Q49 is the most distinctive residue of this site: a polar glutamine on a target helix, with apolar V52, Y53 and L56 along one side and acidic E46 and E50 close by. A binder has to satisfy its hydrogen-bonding side chain while also covering the greasy surface next to it. The target is a sigma factor from Bacillales, one of the proteins that direct RNA polymerase to promoters. The binder is a nanobody, numbered here sequentially along its chain. Structures and outcomes alike are computed by a model that judges predicted interfaces; nothing here is measured.

Target sequence: MNIKLGLVARAKAGDSDAFQMLIHQEKANLYKMAFVYTRNEDDALEVFQETVYKALISISTLKDDQYVTTWLTRVLINTSVQHRGSGLSFRGLV

Starting binder: QVQLQESGGGLVQPGGSLRLSCAASGTSIKLFLMGWYRQAPGKERELVASIILGGVTLYAESVEGRFTISRDNVKNTLYLQMNSLKPEDTAMYYCRDRVTNSWGQGTQVTVSS

Computed backbone of the complex, before any changes:
Amino acid sequence: MNIKLGLVARAKAGDSDAFQMLIHQEKANLYKMAFVYTRNEDDALEVFQETVYKALISISTLKDDQYVTTWLTRVLINTSVQHRGSGLSFRGLV
Amino acid sequence: QVQLQESGGGLVQPGGSLRLSCAASGTSIKLFLMGWYRQAPGKERELVASIILGGVTLYAESVEGRFTISRDNVKNTLYLQMNSLKPEDTAMYYCRDRVTNSWGQGTQVTVSS
């Protein structure tokens, strides 16, 4: 938990290696949660990639670094809901 | 920003292997969030493998253990090594840069005896 504070600070400053390491630590839990909310492996994979994208562009807005796991989980939940009820789909993007 | 060109598709027998390449060109190429998608006839396009930054990978269950996504940052090229191919893997394969929402034109993979 506290090991993540150094990674979060670096990731917020634009260090992509730190961001990667942070996502690696959270991968199993985030993917598992994506499956819980989508009930579909294909959708869970898409939701996970979208969650990482949203986190990449917005982690600099995280106010308190110690809540990064909760924040990522919330990004994932919101992404899962949008995926089910909106056009959040990679199908037909061509 | 980023132009993507896939290659390496073809006709292969079941159990065979192919290596797909996706060459990226353009300005400020970063390739932070890349994926391989496939679309079989009559089906929707689906994500089969994703690579995040330099090393976090995720695979669809149907390809895990058989496909390996990787990239070469010197060449700005994304790869998909496909082993133990099955007829169900027949599809048009596309690479995508999620950050720029750029897609390649696709490369056909056909697995047939």
């Amino acid at each position: 938990m506290n090991i993540k504070l150094g990674l979060v600070a670096r990731a917020k400053a634009g260090d992509s290696d730190a961001f990667q390491m942070l996502i690696h630590q959270e991968k199993a839990n985030l993917y598992k949660m994506a499956f819980v909310y989508t009930r579909n492996e294909d959708d869970a994979l898409e939701v996970f990639q979208e969650t990482v994208y949203k986190a990449l562009i917005s982690i600099s807005t995280l106010k308190d670094d110690q809540y990064v796991t909760t924040w990522l989980t919330r990004v994932l939940i919101n992404t899962s809901v949008q995926h089910r009820g909106s056009g959040l789909s990679f199908r037909g993007l061509v | 920003q980023v132009q993507l060109q896939e290659s390496g598709g073809g006709l292969v027998q079941p159990g065979g292997s192919l290596r797909l390449s996706c060459a990226a060109s353009g300005t400020s190429i970063k390739l932070f969030l890349m994926g391989w998608y496939r679309q079989a006839p009559g089906k929707e396009r689906e994500l089969v493998a994703s690579i995040i930054l330099g090393g976090v990978t995720l695979y669809a269950e149907s390809v895990e253990g058989r496909f390996t996504i990787s990239r070469d940052n010197v060449k700005n090229t994304l790869y998909l090594q496909m082993n133990s191919l099955k007829p169900e893997d027949t599809a048009m394969y596309y690479c995508r840069d999620r950050v720029t929402n750029s897609w390649g034109q696709g490369t056909q993979v056909t697995v047939s005896s």

In the starting model, binder Y37 and S50 both hydrogen-bond to target Q49. Binder L33, I52 and L58 cover apolar target surface, binder L53 lies against target S16 and Q20, and binder R98 forms a salt bridge with target E50.

**Mutant 1: I52L and L58P**

Variant I52L/L58P, with both substitutions in CDR2: predicted affinity, large loss. The starting binder remains the running best. Before the change, binder I52 rests against target V52, and binder L58 fills a space lined by target Y31, L45 and F48. The model places neither new side chain reliably. Proline is smaller than leucine and probably covers less of that apolar surface, though the pair cannot be separated here.

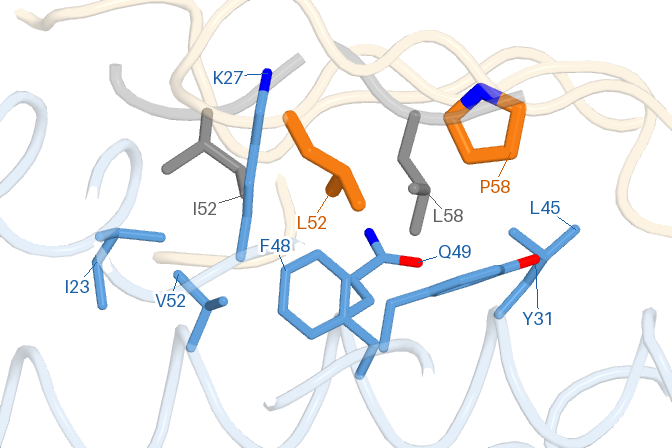
Binder substitutions I52L and L58P near target Y31, L45, F48 and V52, with the old side chains in gray, the new ones in orange and the target's residues in blue. Only one of the repeated predictions is pictured each time, with dashes for its possible hydrogen bonds; a bond that most other predictions lack is treated as absent in the text.

**Mutant 2: S50E**

The S50E variant, changed in CDR2, is predicted to bind the target much worse, so the running best is unchanged. Serine at this position hydrogen-bonds to target Q49. The glutamate has no trustworthy modelled position. It is bulkier than serine and brings a negative charge close to target E46 and E50, a likely source of both crowding and repulsion.

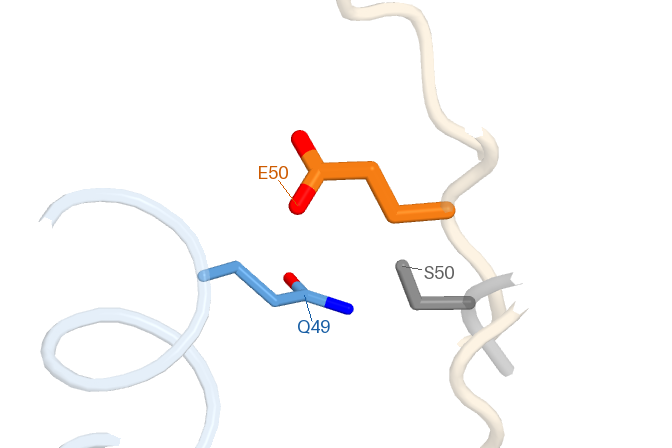
Binder substitution S50E beside target Q49.

**Mutant 3: L33Y and Y59W**

With L33Y in CDR1 and Y59W in CDR2 in place, predicted binding falls, and the running best stays as it is. Binder L33 covers target V52 and Y53, whereas binder Y59 only grazes target L45. The modelled contacts of the new residues are too uncertain to interpret. A tyrosine is larger than the leucine it replaces and may not fit this arrangement, but the share of the loss due to Y59W is unknown.

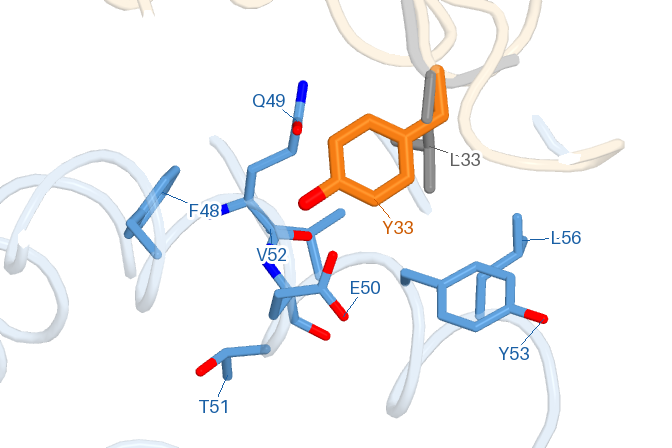
Binder substitution L33Y near target Q49, V52 and Y53, with the variant laid onto the earlier design's pose.

**Mutant 4: L53K**

Variant L53K, a single substitution in CDR2: predicted affinity, clear gain. It becomes the running best, and K53 is carried forward. The old leucine lies against target S16 and Q20; the lysine makes only slight contact with them. Elsewhere, binder F32 now meets target F19, I52 reaches target I23, and V56 touches target Q20. The lysine's own contacts do not explain the gain. A charged side chain may simply suit this polar edge better than an apolar one.

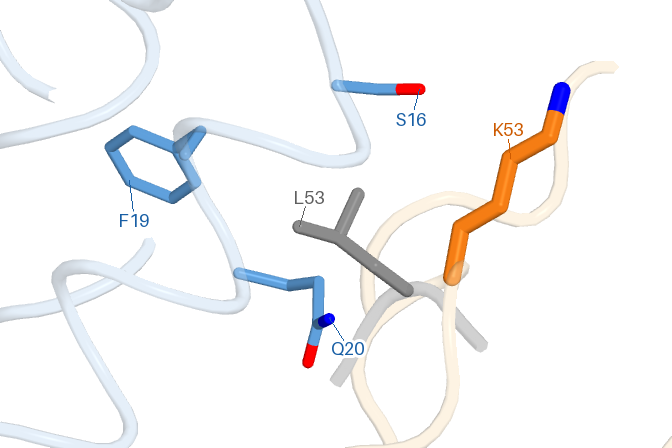
Binder substitution L53K near target S16, F19 and Q20.

**Mutant 5: L33Y, G54R and R98K**

The variant with L33Y in CDR1, G54R in CDR2 and R98K in CDR3 is predicted to bind the target much worse; the running best is kept. Here binder L33 covers target Q49, V52 and Y53, binder G54 lightly meets target Q20, and binder R98 pairs with target E50 while lying against Y53. None of the three replacements is placed with confidence. Lysine retains arginine's positive charge, so lost charge at position 98 is not an adequate explanation, and the contacts do not single out a culprit.

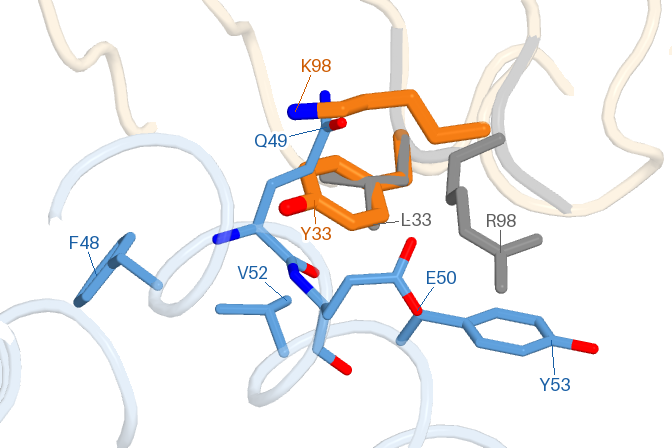
Binder substitutions L33Y and R98K near target Q49, E50, V52 and Y53, with the variant laid onto the earlier design's pose.

**Mutant 6: L31M and G55N**

With L31M in CDR1 and G55N in CDR2 in place, predicted binding rises. Both are carried forward in the new running best. Position 31 has no steady contact with the target before or after. At position 55, glycine offers only a faint touch on target Q20, while asparagine contacts that residue closely and hydrogen-bonds to it through both backbone and side chain. Nearby, binder K53 now hydrogen-bonds to target S16 and lies against D17. The polar match between asparagine and glutamine plausibly helps, but the two substitutions are not tested apart.

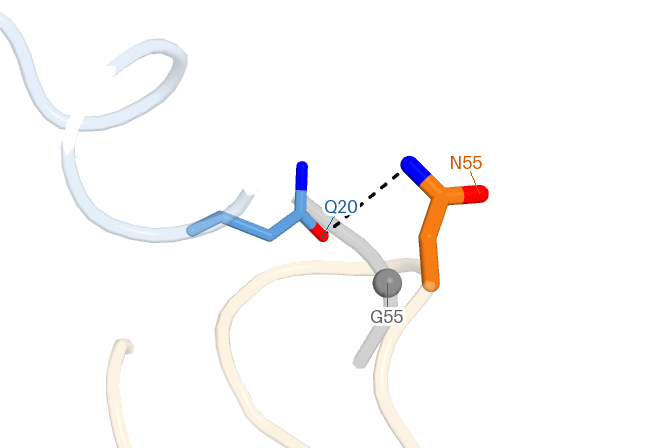
Binder substitution G55N beside target Q20.

**Mutant 7: S50N, K53Q and L58E**

Variant S50N/K53Q/L58E, all in CDR2: predicted affinity, large loss. The running best stands. It has S50 hydrogen-bonded to target Q49, K53 in a salt bridge with target D17 and a hydrogen bond with S16, and L58 against target K27, Y31, L45 and F48. The replacements have no dependable modelled contacts. Glutamine cannot form the salt bridge, and glutamate puts a charge in a largely apolar space; either could contribute to the loss.

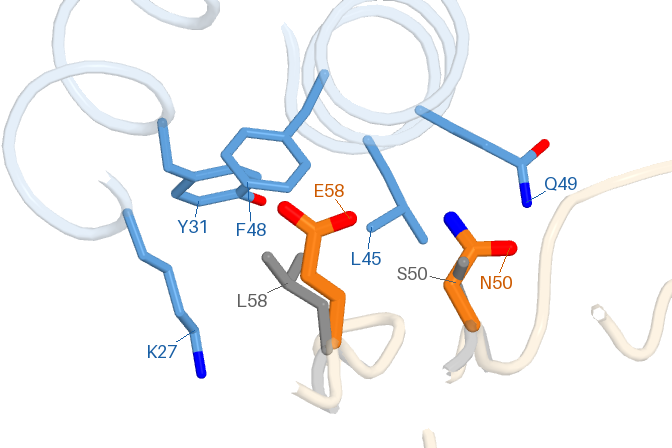
Binder substitutions S50N and L58E near target K27, Y31, L45, F48 and Q49, with the variant laid onto the earlier design's pose.

**Mutant 8: M34K, I52V and L58F**

The variant with M34K in CDR1 and both I52V and L58F in CDR2 is predicted to bind the target much worse, leaving the running best in place. Binder M34 scarcely reaches target Q49, I52 sits against target I23 and V52, and L58 occupies its mostly apolar space. The model is unsure where the new side chains go. Valine is smaller than isoleucine and phenylalanine larger than leucine, so the apolar fit may be disturbed at two points, but the effect of M34K cannot be separated out.

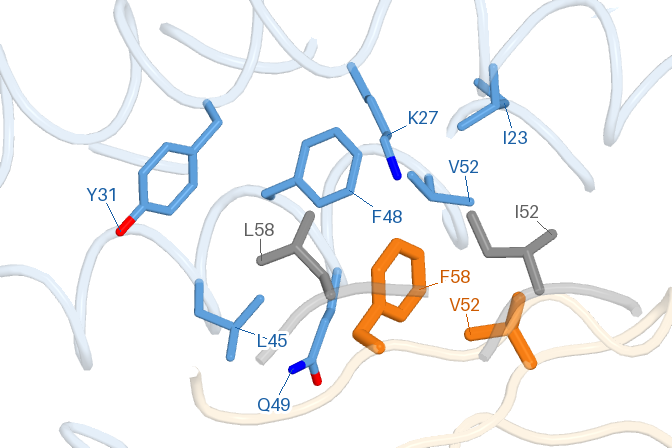
Binder substitutions I52V and L58F near target I23, L45, F48 and V52.

**Mutant 9: K53I and N55T**

With K53I and N55T in CDR2, predicted binding falls sharply, and the running best is retained. Binder K53 gives up its salt bridge with target D17 and its hydrogen bond to S16; the isoleucine instead meets target Y53 and L56. Threonine at 55 keeps the backbone hydrogen bond to target Q20 but not the side-chain one. The whole pose shifts, and binder F32 leaves target S16, F19 and L56. Losing charge and polar contacts together is a reasonable explanation, not a proven one.

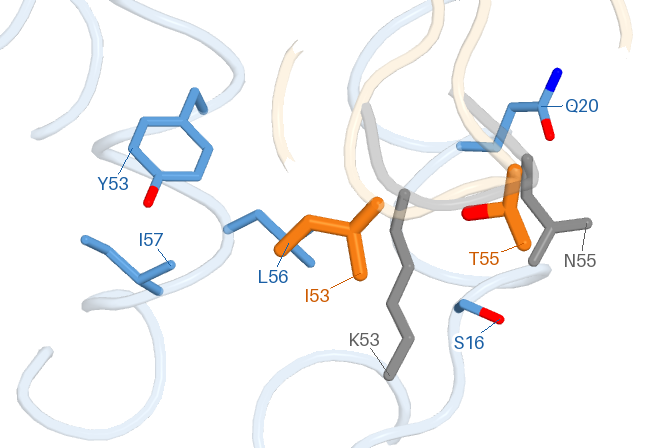
Binder substitutions K53I and N55T near target S16, Q20, Y53 and L56, with the old binder laid onto the new pose.

**Mutant 10: F32D and L33W**

Variant F32D/L33W, two neighbours in CDR1: predicted affinity, loss. The running best does not change. Binder F32 starts against target S16, F19 and L56; aspartate in its place has only a light touch on target Y53. Tryptophan at 33 hydrogen-bonds to target Q49 and covers E50 and Y53, but no longer V52. The pose moves, and binder K53 loses its contacts with target S16. Swapping an aromatic ring for a charged group probably weakens the apolar contact, though this pair alone cannot show how much.

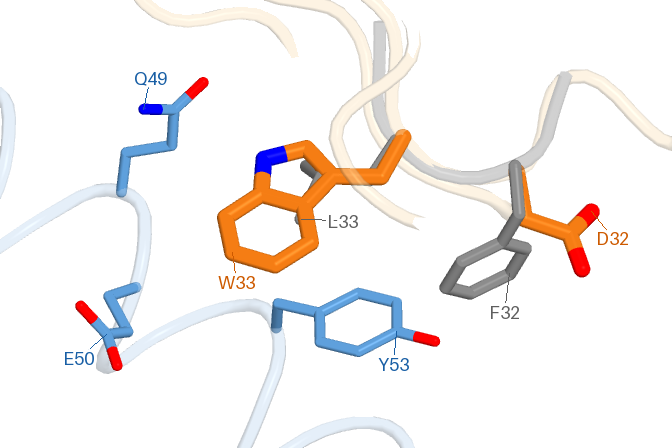
Binder substitutions F32D and L33W near target Q49, E50 and Y53, with the old binder laid onto the new pose.

**Mutant 11: L33W**

The L33W variant, now without a change at position 32, is predicted to bind the target worse; the running best holds. The tryptophan again hydrogen-bonds to target Q49 and covers E50 and Y53. In the shifted pose, binder Y37 hydrogen-bonds to target E46, but F32 gives up target S16, F19 and L56. The large ring may gain its own contacts at the expense of its neighbour's.

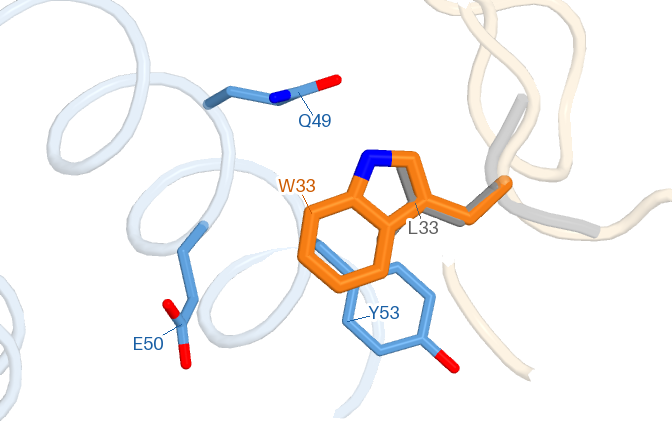
Binder substitution L33W near target Q49, E50 and Y53, with the old binder laid onto the new pose.

**Mutant 12: R98W**

With R98W in CDR3 in place, predicted binding falls steeply, and the running best survives. Arginine forms a salt bridge with target E50 and lies against Y53. Tryptophan touches more residues, namely target E46, Q49, E50 and Y53, but has no charge to pair with the acidic ones. That missing charge is the likeliest reason for the loss: broader contact does not make up for it.

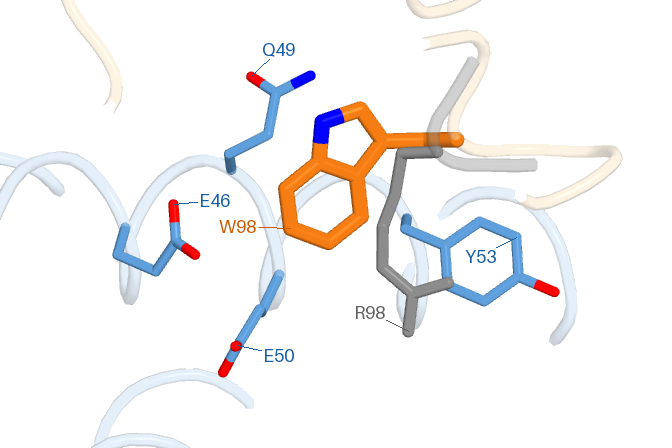
Binder substitution R98W near target E46, Q49, E50 and Y53.

**Mutant 13: I52L**

Variant I52L, a single substitution in CDR2: predicted affinity, near parity. It is not carried forward. Isoleucine touches target I23 and V52; leucine keeps both and adds F19 and Q20. Meanwhile, binder K53 loses contact with target D17, and L58 with K27. The two side chains are similar in size and equally apolar, which fits so small an effect.

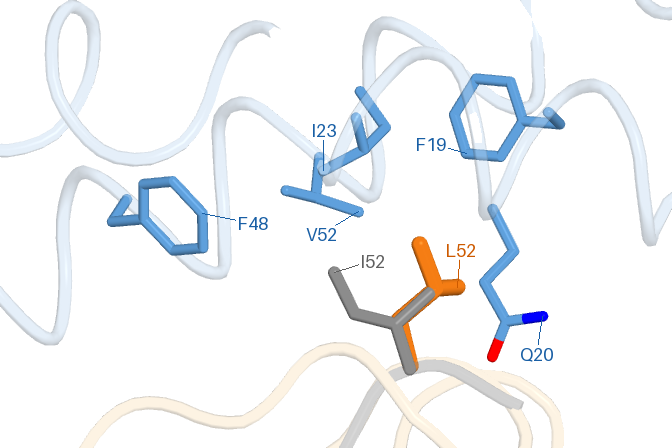
Binder substitution I52L near target F19, Q20, I23 and V52.

**Mutant 14: K53Y, T57E and V99W**

The variant with K53Y and T57E in CDR2 and V99W in CDR3 is predicted to bind the target much worse, so the running best remains. Tyrosine at 53 still meets target S16 and Q20 but cannot form the salt bridge with D17. Binder residue 57 keeps its backbone hydrogen bond to target K27. Tryptophan at 99 covers target Y53, L56 and I57, where valine makes little contact. Binder F32 loses target S16 and F19. The lost charge at 53 may matter, but the three substitutions are not separated.

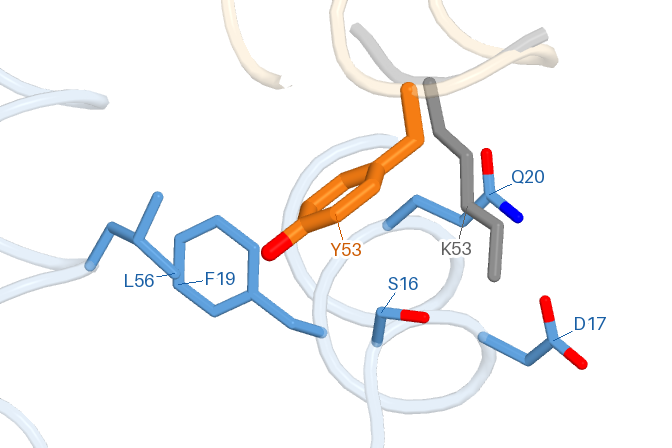
Binder substitution K53Y near target S16, D17 and Q20.

**Mutant 15: L33W, I52L and L58I**

With L33W in CDR1 and both I52L and L58I in CDR2, predicted binding rises. All three are carried forward in the new running best. W33 hydrogen-bonds to target Q49 and covers E50 and Y53. L52 now lies against target V52, Y53 and L56, while I58 meets F48, Q49 and V52. The pose shifts: binder F32 again loses its contacts, but E44 reaches target R91. L33W alone is predicted to hurt and I52L alone to change little, so the gain may depend on the apolar side chains fitting together in the new pose. L58I has no test of its own.

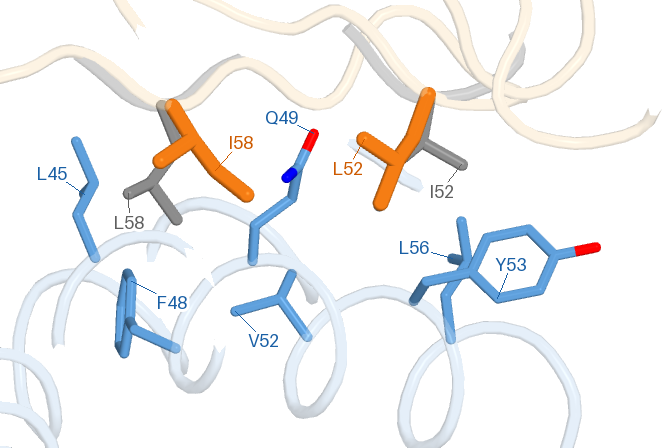
Binder substitutions I52L and L58I near target F48, Q49, V52, Y53 and L56, with the old binder laid onto the new pose.

**Mutant 16: I58F, R96N and R98K**

Variant I58F/R96N/R98K, one substitution in CDR2 and two in CDR3: predicted affinity, large loss. The running best is unchanged. In it, I58 lies against target F48, Q49 and V52, the R96 side chain hydrogen-bonds to the backbone of target R91, and R98 forms salt bridges with target E46 and E50. The new contacts cannot be modelled with confidence. Phenylalanine may be too large for its space, but the arginine changes could matter as much.

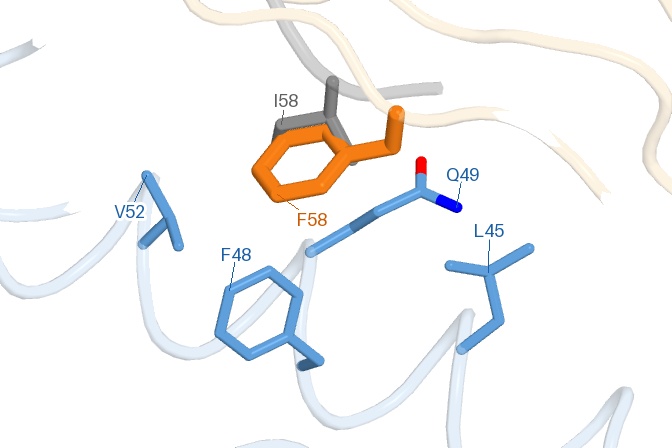
Binder substitution I58F near target F48, Q49 and V52.

**What this target wants from a binder**

The overall best is mutant 15, which combines L31M, L33W, I52L, L53K, G55N and L58I. It is predicted to bind far better than the starting design.

Final binder: QVQLQESGGGLVQPGGSLRLSCAASGTSIKMFWMGWYRQAPGKERELVASILKGNVTIYAESVEGRFTISRDNVKNTLYLQMNSLKPEDTAMYYCRDRVTNSWGQGTQVTVSS

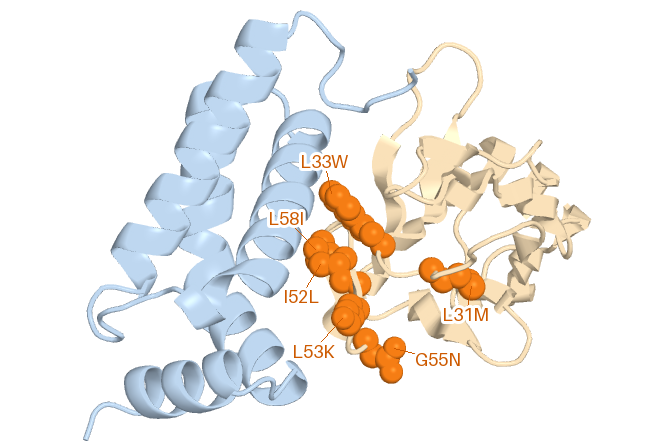
The whole final complex, with the target in pale blue, the binder in pale orange and the side chains that differ from the start as orange spheres.

The predictions favor a binder that joins polar contacts around target Q49 to an apolar patch beside it. Binder S50 should stay small and able to hydrogen-bond: glutamate does badly alone, and asparagine does badly in company. Binder positions 52 and 58 call for medium-sized apolar side chains. Leucine and isoleucine are nearly interchangeable at 52, while proline, glutamate and phenylalanine at 58 appear only in losing combinations.

Position 33 depends on its surroundings. Tryptophan is unfavorable alone but present in the best design alongside L52 and I58, so a large aromatic there is best judged together with its neighbours. Tyrosine fares poorly in both of its combinations.

Binder R98 should remain arginine, facing target E46 and E50. Tryptophan is a clear loss, and lysine appears only in failing groups, so keeping the charge may not be enough. R96 is worth keeping for its contact with target R91, though its only replacement comes with other changes.

At the edge near target S16, D17 and Q20, lysine at 53 improves on leucine, and asparagine at 55 arrives with a gain. Yet neither has a listed contact in the final pose, so their part in the final design is uncertain. Above all, the predictions advise against trading a charge pair for mere surface coverage, and against judging a substitution apart from the pose it creates.